# Reshaping a minibinder against a response regulator receiver domain

The target is a response regulator receiver domain protein from Bacteriovoracales: MSENKRPNILVIDDSSDMLDLMNHYLTKGEIGEYQLFSNEYHALNYLVKEKVDLVIIDVFLDSITGFQVGKILRNLLQVNVPIIYISSHNNCLKEFYQQDQRNSYFMNKPFDQNTFLGVVKNMMDPKAA

The starting design is a 63-residue helical minibinder: MTPEEMKEKYKKKMKKAGVPEEDFDRIFWKTILEFDDPMSENFEEEFEKKFKKRLKKYLEKRQ

Folding the sequences together gives this model.
Amino acid sequence: MSENKRPNILVIDDSSDMLDLMNHYLTKGEIGEYQLFSNEYHALNYLVKEKVDLVIIDVFLDSITGFQVGKILRNLLQVNVPIIYISSHNNCLKEFYQQDQRNSYFMNKPFDQNTFLGVVKNMMDPKAA
Amino acid sequence: MTPEEMKEKYKKKMKKAGVPEEDFDRIFWKTILEFDDPMSENFEEEFEKKFKKRLKKYLEKRQ
Repeated sequence: MSENKRPNILVIDDSSDMLDLMNHYLTKGEIGEYQLFSNEYHALNYLVKEKVDLVIIDVFLDSITGFQVGKILRNLLQVNVPIIYISSHNNCLKEFYQQDQRNSYFMNKPFDQNTFLGVVKNMMDPKAA
Repeated sequence: MTPEEMKEKYKKKMKKAGVPEEDFDRIFWKTILEFDDPMSENFEEEFEKKFKKRLKKYLEKRQ
């Protein structure tokens, strides 16, 4: 059982269908608590004040890209927790390799529950770091 | 200055300038993105300069 603090997972995706899907997967996985944001700026405002253990970011967002969110996290906020970038566009993988890839992973859409939870659990495993 | 203190400082500036609250985050965070390395010397001074330029441009477009 979780003893002290459950992991806090933050998810950013402006698609409500994708947020619902990931909410379902995370709930089924019983991984911890999760914060779901459809607006990248609301997510950043949360991260200025609160700690998280994992961030999941869709690359294509409304105003700035998920990679730009990741840049803010790493460079300004000094948030070094795992980041999973998700996208349905293969050309985003090339841009991912141009980012600071420290403690980061790129996952293509679509994905099923087992693949998603496997990546999430692996990224949060202290031994995998 | 912590990122939270910085956000509050510039939120107040935008409010005094008449910027609608719905635009606060975009102006602030896009100014942050103009920097490759926010740990550089004089970051706070350079941020102030870039923020003022962005705010001025924003206000001119609103006319």

The site spans two target helices, one bearing Tyr41, Leu44, Asn45, Val48 and Lys49, the other Gln68, Lys71, Ile72, Asn75, Leu76 and Leu77, with Ile64 in a loop nearby. The binder lays its second helix across this surface, flanked by its first helix and a loop. All structures and outcomes here come from prediction, so real binding may differ.

Each mutant is built on and compared with the template, the best design up to that point.

## D25S, L33P and D36Y

This mutant badly underperforms in silico, with no reliable placement on the target. In the template, binder Asp25 hydrogen-bonds to target Asn45, Leu33 rests against target Ile64, Gln68 and Ile72, and Asp36 forms a salt bridge with target Lys71. Proline could distort the helix and tyrosine cannot form that bridge, but their effects are inseparable here.

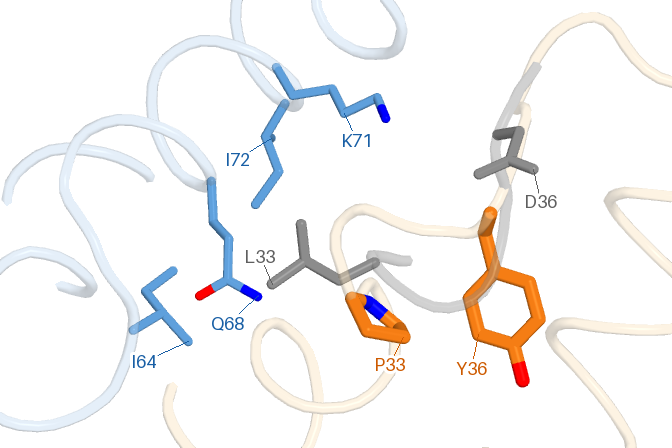
L33P and D36Y beside target Ile64, Gln68, Lys71 and Ile72, with old side chains gray, new ones orange and target residues blue. Each close-up shows one of several predicted models, with close polar atoms joined by dashes; the text goes by what most predictions agree on, which may be fewer bonds.

## R26L and W29D

The pair is predicted to be severely damaging, and the complex is too uncertain to interpret. Binder Arg26 lies against target Tyr41, while Trp29 reaches target Tyr41, Leu44, Val48, Ile72 and Leu76 and hydrogen-bonds to Asn45. A small charged group on that hydrophobic patch is the obvious suspect, though R26L may contribute.

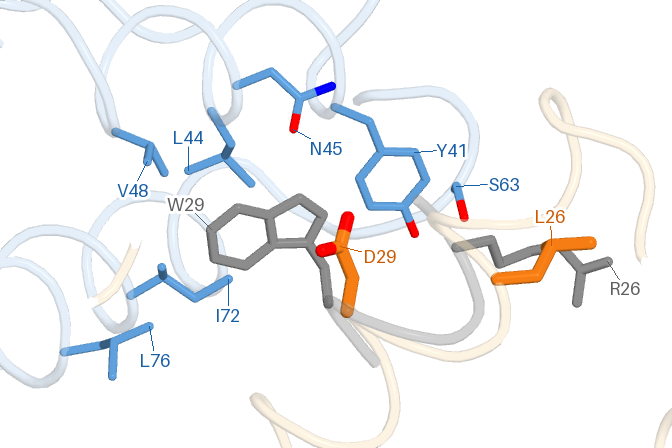
W29D and R26L, overlaid on the template's pose, with target Tyr41, Leu44, Asn45, Val48, Ile72 and Leu76.

## P3G, D25E and P38Q

Together these underperform in silico. In the binder's loop, Gln38 hydrogen-bonds to the backbone of target Asn75 and Leu76, and Glu25 preserves the aspartate's contacts. However, Gly3 gives up the proline's contact with target Leu77, and binder Trp29 loses its bond to Asn45. Those losses may outweigh the gains.

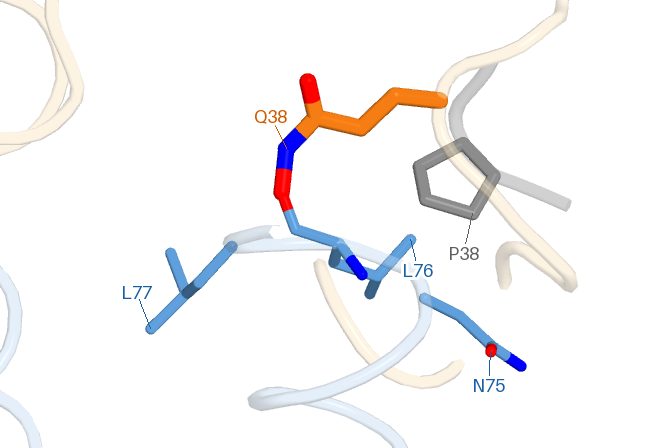
P38Q next to target Asn75, Leu76 and Leu77.

## K7R, D25P and I32Y

The combination is predicted to be damaging. Binder Lys7 and Asp25 both hydrogen-bond to target Asn45, and neither replacement does. Arg7 also brings its positive charge near target Lys49, which is probably unfavorable. Tyr32 simply takes over the isoleucine's contact with target Leu76.

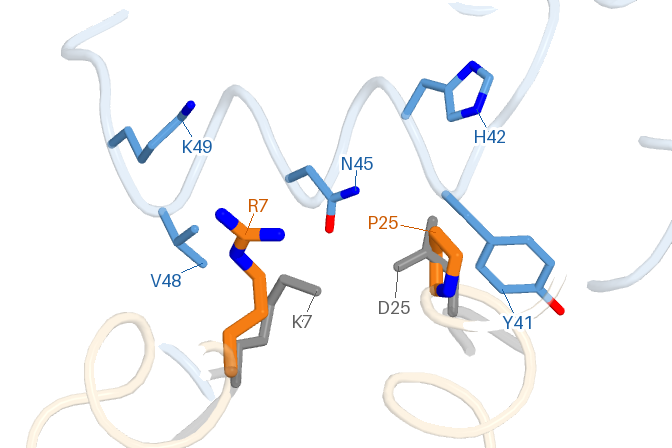
K7R and D25P near target Tyr41, Asn45 and Lys49.

## D25L, R26K and F35G

This mutant underperforms the template in silico. Binder Leu25 touches target Asn45 but cannot hydrogen-bond through its side chain, and Trp29 loses its bond there too. Lys26 stays on target Tyr41. Gly35 drops a marginal contact with target Lys71, and the neighboring Asp36 salt bridge disappears. The thinner polar network plausibly explains the decline.

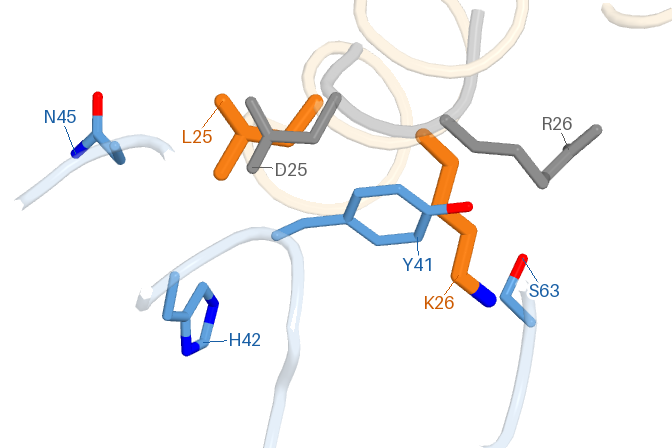
D25L and R26K with target Tyr41, His42 and Asn45.

## D25N, K30M and P38L

The prediction for these mutations is damaging. Neither binder Asn25 nor Trp29 now bonds to target Asn45, and Arg26 leaves target Tyr41. Met30 only grazes target Ile64, where lysine made firmer contact, and Leu38 keeps target Asn75 but not Leu76. No single mutation can be blamed.

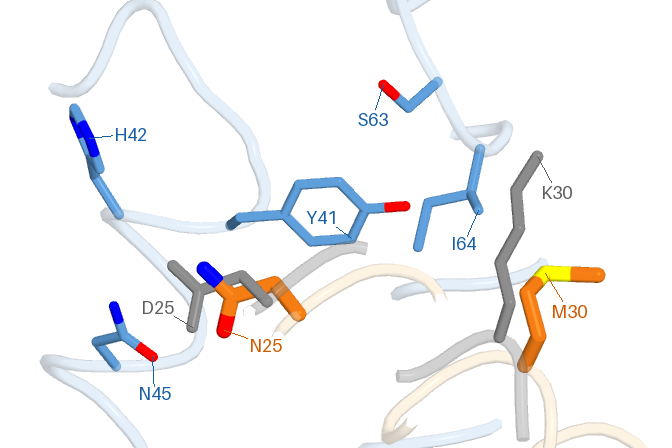
D25N and K30M with target Tyr41, Asn45 and Ile64.

## E4I and L33I

Both are predicted to be tolerated, without improving on the template. Binder Ile4, in the first helix, retains target Val48 but lets go of Lys49. Ile33 covers target Ile64, Gln68 and Ile72 just as leucine does, so the exact branching seems unimportant.

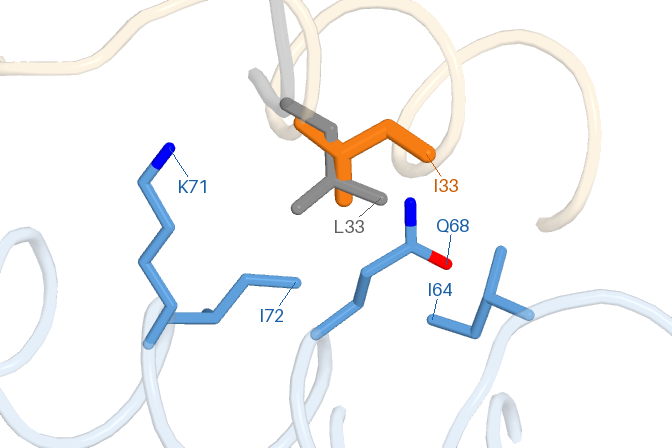
L33I facing target Ile64, Gln68 and Ile72.

## D25Q, R26L and F35P

In silico, this mutant underperforms by a wide margin and yields no trustworthy complex. Binder positions 25 and 26 normally both meet target Tyr41, and proline at 35 could constrain the loop by target Lys71. R26L has now appeared in two such collapses, though never alone.

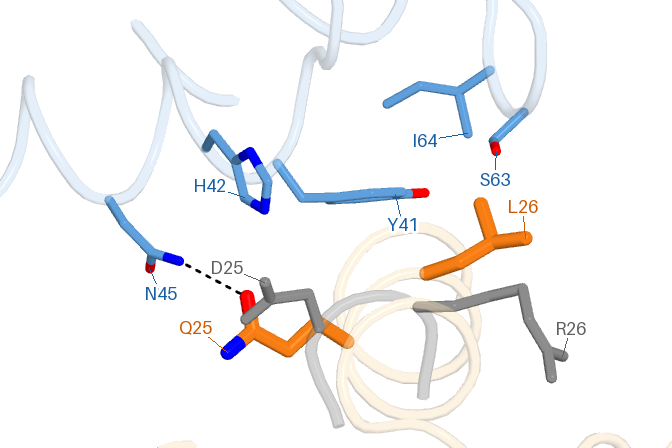
D25Q and R26L near target Tyr41, His42 and Asn45.

## D25N and R26K

This pair is predicted to be tolerated, leaving the template in place. Binder Asn25 holds the hydrogen bond to target Asn45 this time, and both new residues contact target Tyr41. Position 25 apparently needs no negative charge, and the earlier trouble with D25N probably depended on its companions.

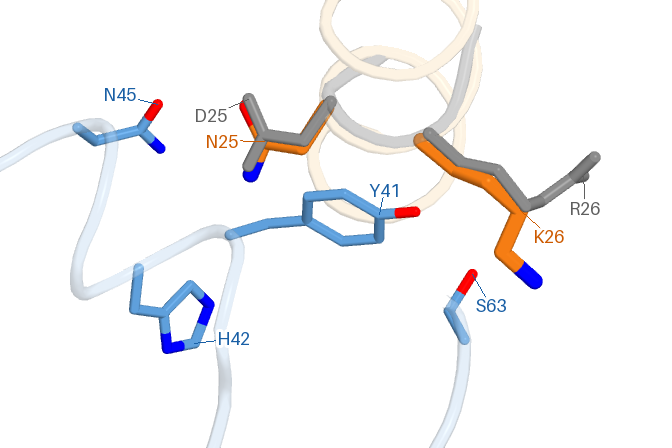
D25N and R26K beside target Tyr41 and Asn45.

## E4Y and I32E

These are predicted to be highly damaging, and no dependable binding mode emerges. Binder Ile32 normally leans on target Leu76, a poor neighbor for a carboxylate. Tyrosine at position 4 might also crowd target Val48 and Lys49, but without a credible structure both ideas remain guesses.

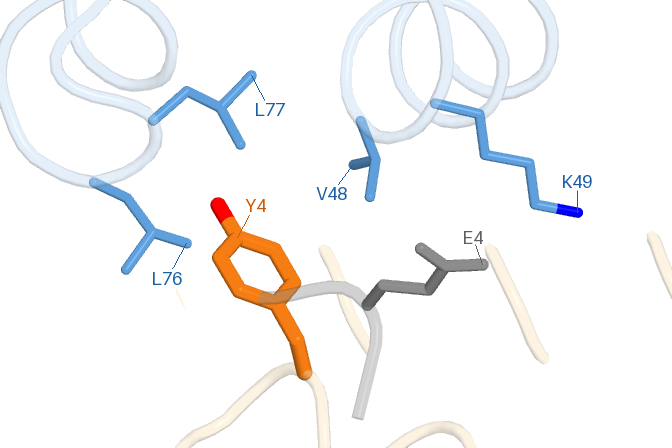
E4Y with target Val48, Lys49, Leu76 and Leu77.

## I32V, L33A and P38D

The mutant outperforms the template in silico and replaces it. Binder Val32 touches target Ile72 as well as Leu76, while Ala33 releases Ile72 and keeps Ile64 and Gln68. Asp38 merely brushes target Asn75, giving up the proline's packing on Asn75 and Leu76. Smaller side chains may let the helix seat better, although the contacts alone do not explain the gain.

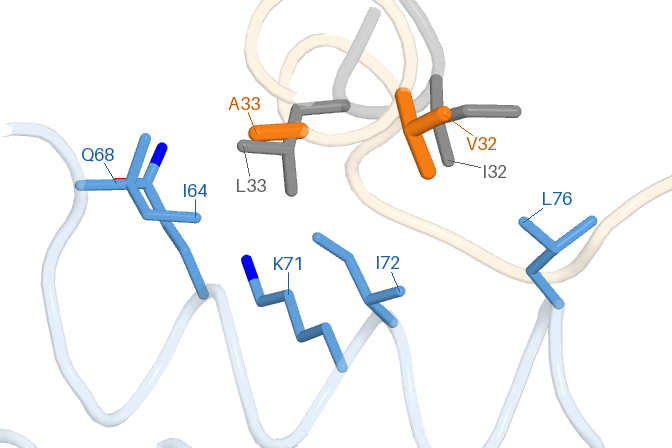
L33A and I32V against target Ile64, Gln68, Ile72 and Leu76.

## E4K, R26E and K30L

All three together are predicted to be tolerated, and the template stands. Despite their reversed charges, binder Lys4 still meets target Val48, though no longer Lys49, and Glu26 still meets target Tyr41. Leu30 only skims target Tyr41 and Ile64. These contacts seem to depend little on charge.

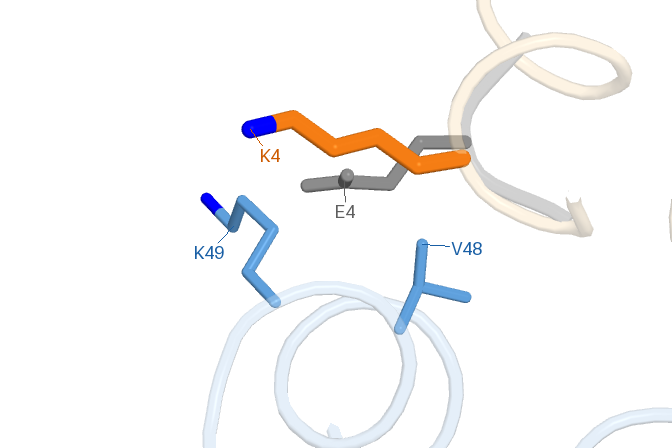
E4K beside target Val48 and Lys49.

## D25T, D38L and M39Q

This set is predicted to be advantageous and becomes the template. Binder Thr25 keeps the contact with target Tyr41 and the hydrogen bond to Asn45. Leu38 spreads over target Lys71, Ile72 and Asn75, where aspartate hardly engaged, while Gln39 keeps Asn75 but loses Leu76.

Elsewhere, binder Glu22 gains a hydrogen bond to target His42, the Ala33 backbone bonds to target Gln68, and Lys7 loses its bond to Asn45. Better loop packing may help, but Leu38 also appeared in an underperforming mutant, so context probably matters.

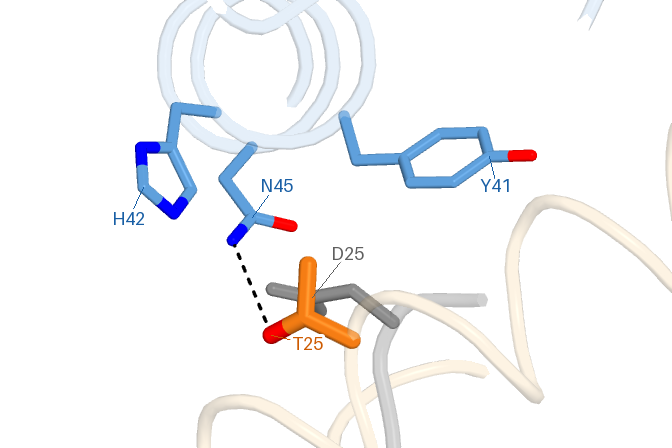
D25T with target Tyr41, His42 and Asn45.

## E8D and R26E

The predicted effect is neutral, so neither mutation is kept. Binder position 8 makes no lasting target contact with either side chain. Glu26 again substitutes for arginine against target Tyr41, suggesting that the ring accepts a long polar neighbor of either charge.

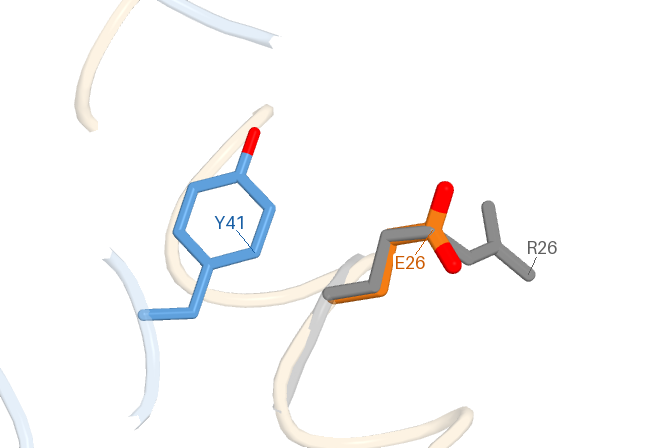
R26E against target Tyr41.

## K7L and F24Q

This mutant outperforms the template in silico, and both mutations are carried forward. Binder Lys7, by now only resting against target Asn45, gives way to a leucine on target Val48, a sensible hydrophobic pairing. Position 24 stays clear of the target before and after. Leu7 is the more visible explanation, but an indirect effect of Gln24 remains possible.

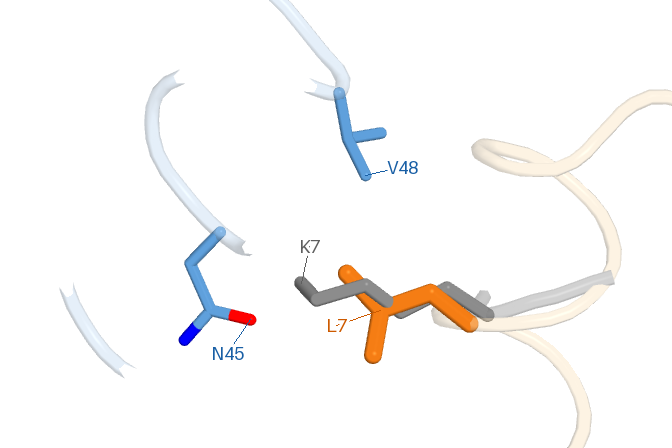
K7L near target Asn45 and Val48.

## E22R, T25L and V32S

The trio is predicted to be strongly damaging. Binder Glu22 hydrogen-bonds to target Asn39 and His42, whereas Arg22 finds no stable partner. Leu25 forfeits the bond to target Asn45, as does Trp29, and Ser32 keeps target Ile72 but loses Leu76. A restored salt bridge from binder Asp36 to target Lys71 apparently cannot offset these polar and hydrophobic losses.

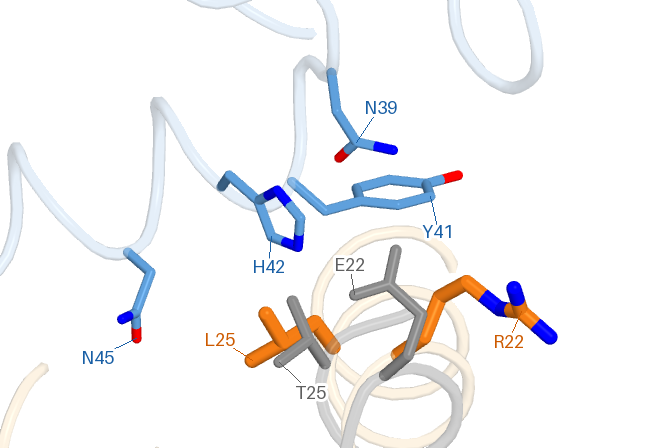
T25L and E22R with target Asn39, Tyr41, His42 and Asn45.

## L7R, E22L and R26V

This mutant underperforms in silico and is set aside. Binder Arg7 trades the leucine's packing on target Val48 for a hydrogen bond to Asn45. Leu22 cannot reproduce the glutamate's bonds to target Asn39 and His42, while Val26 stays on target Tyr41. The new bond seems a poor exchange for what is lost.

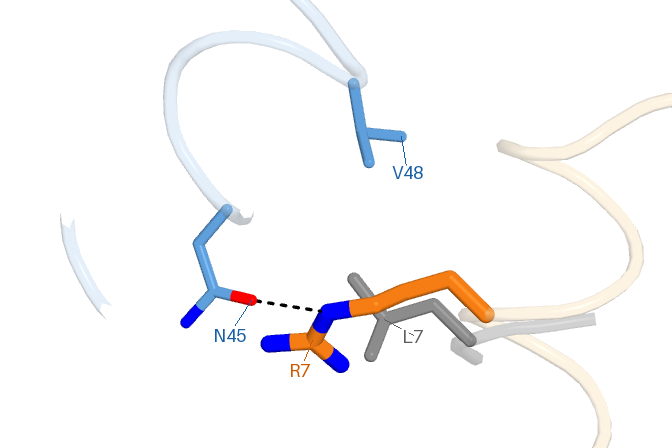
L7R beside target Asn45 and Val48.

## The final design

The best design is the template established by K7L and F24Q: MTPEEMLEKYKKKMKKAGVPEEDQTRIFWKTVAEFDDLQSENFEEEFEKKFKKRLKKYLEKRQ

It carries K7L, F24Q, D25T, I32V, L33A, P38L and M39Q. It far outperforms the starting design in silico, and its interface is predicted with confidence.

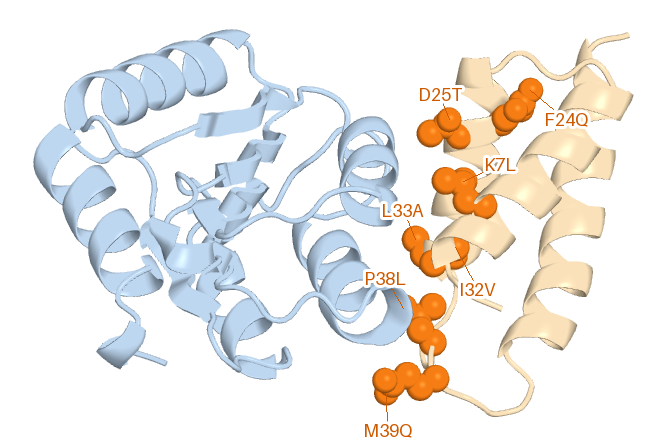
The final complex, with the target pale blue, the binder pale orange and side chains that differ from the start as orange spheres.

## What this target wants from a binder

The predictions favor a hydrophobic center with hydrogen bonds around it. Binder Trp29 spans target Tyr41, Leu44, Val48 and Ile72 and bonds to Asn45; every mutant with a readable complex that loses this bond underperforms. Binder position 25 is best served by a compact polar side chain, such as threonine, that also bonds to Asn45. Glutamate at 22 adds target Asn39 and His42.

Around that center, the favored binder has leucine at 7 against target Val48, valine at 32 on Ile72 and Leu76, alanine at 33 by Ile64, and leucine at 38 across Lys71, Ile72 and Asn75. Binder Pro3 and Phe43 help cover target Leu76. Binder positions 4 and 26 accept either charge.

The predictions disfavor replacing Trp29 or Glu22, arginine at 7, leucine at 25 or 26, serine or glutamate at 32, and proline at 25, 33 or 35. Because the mutations always come in groups, each of these preferences is an inference.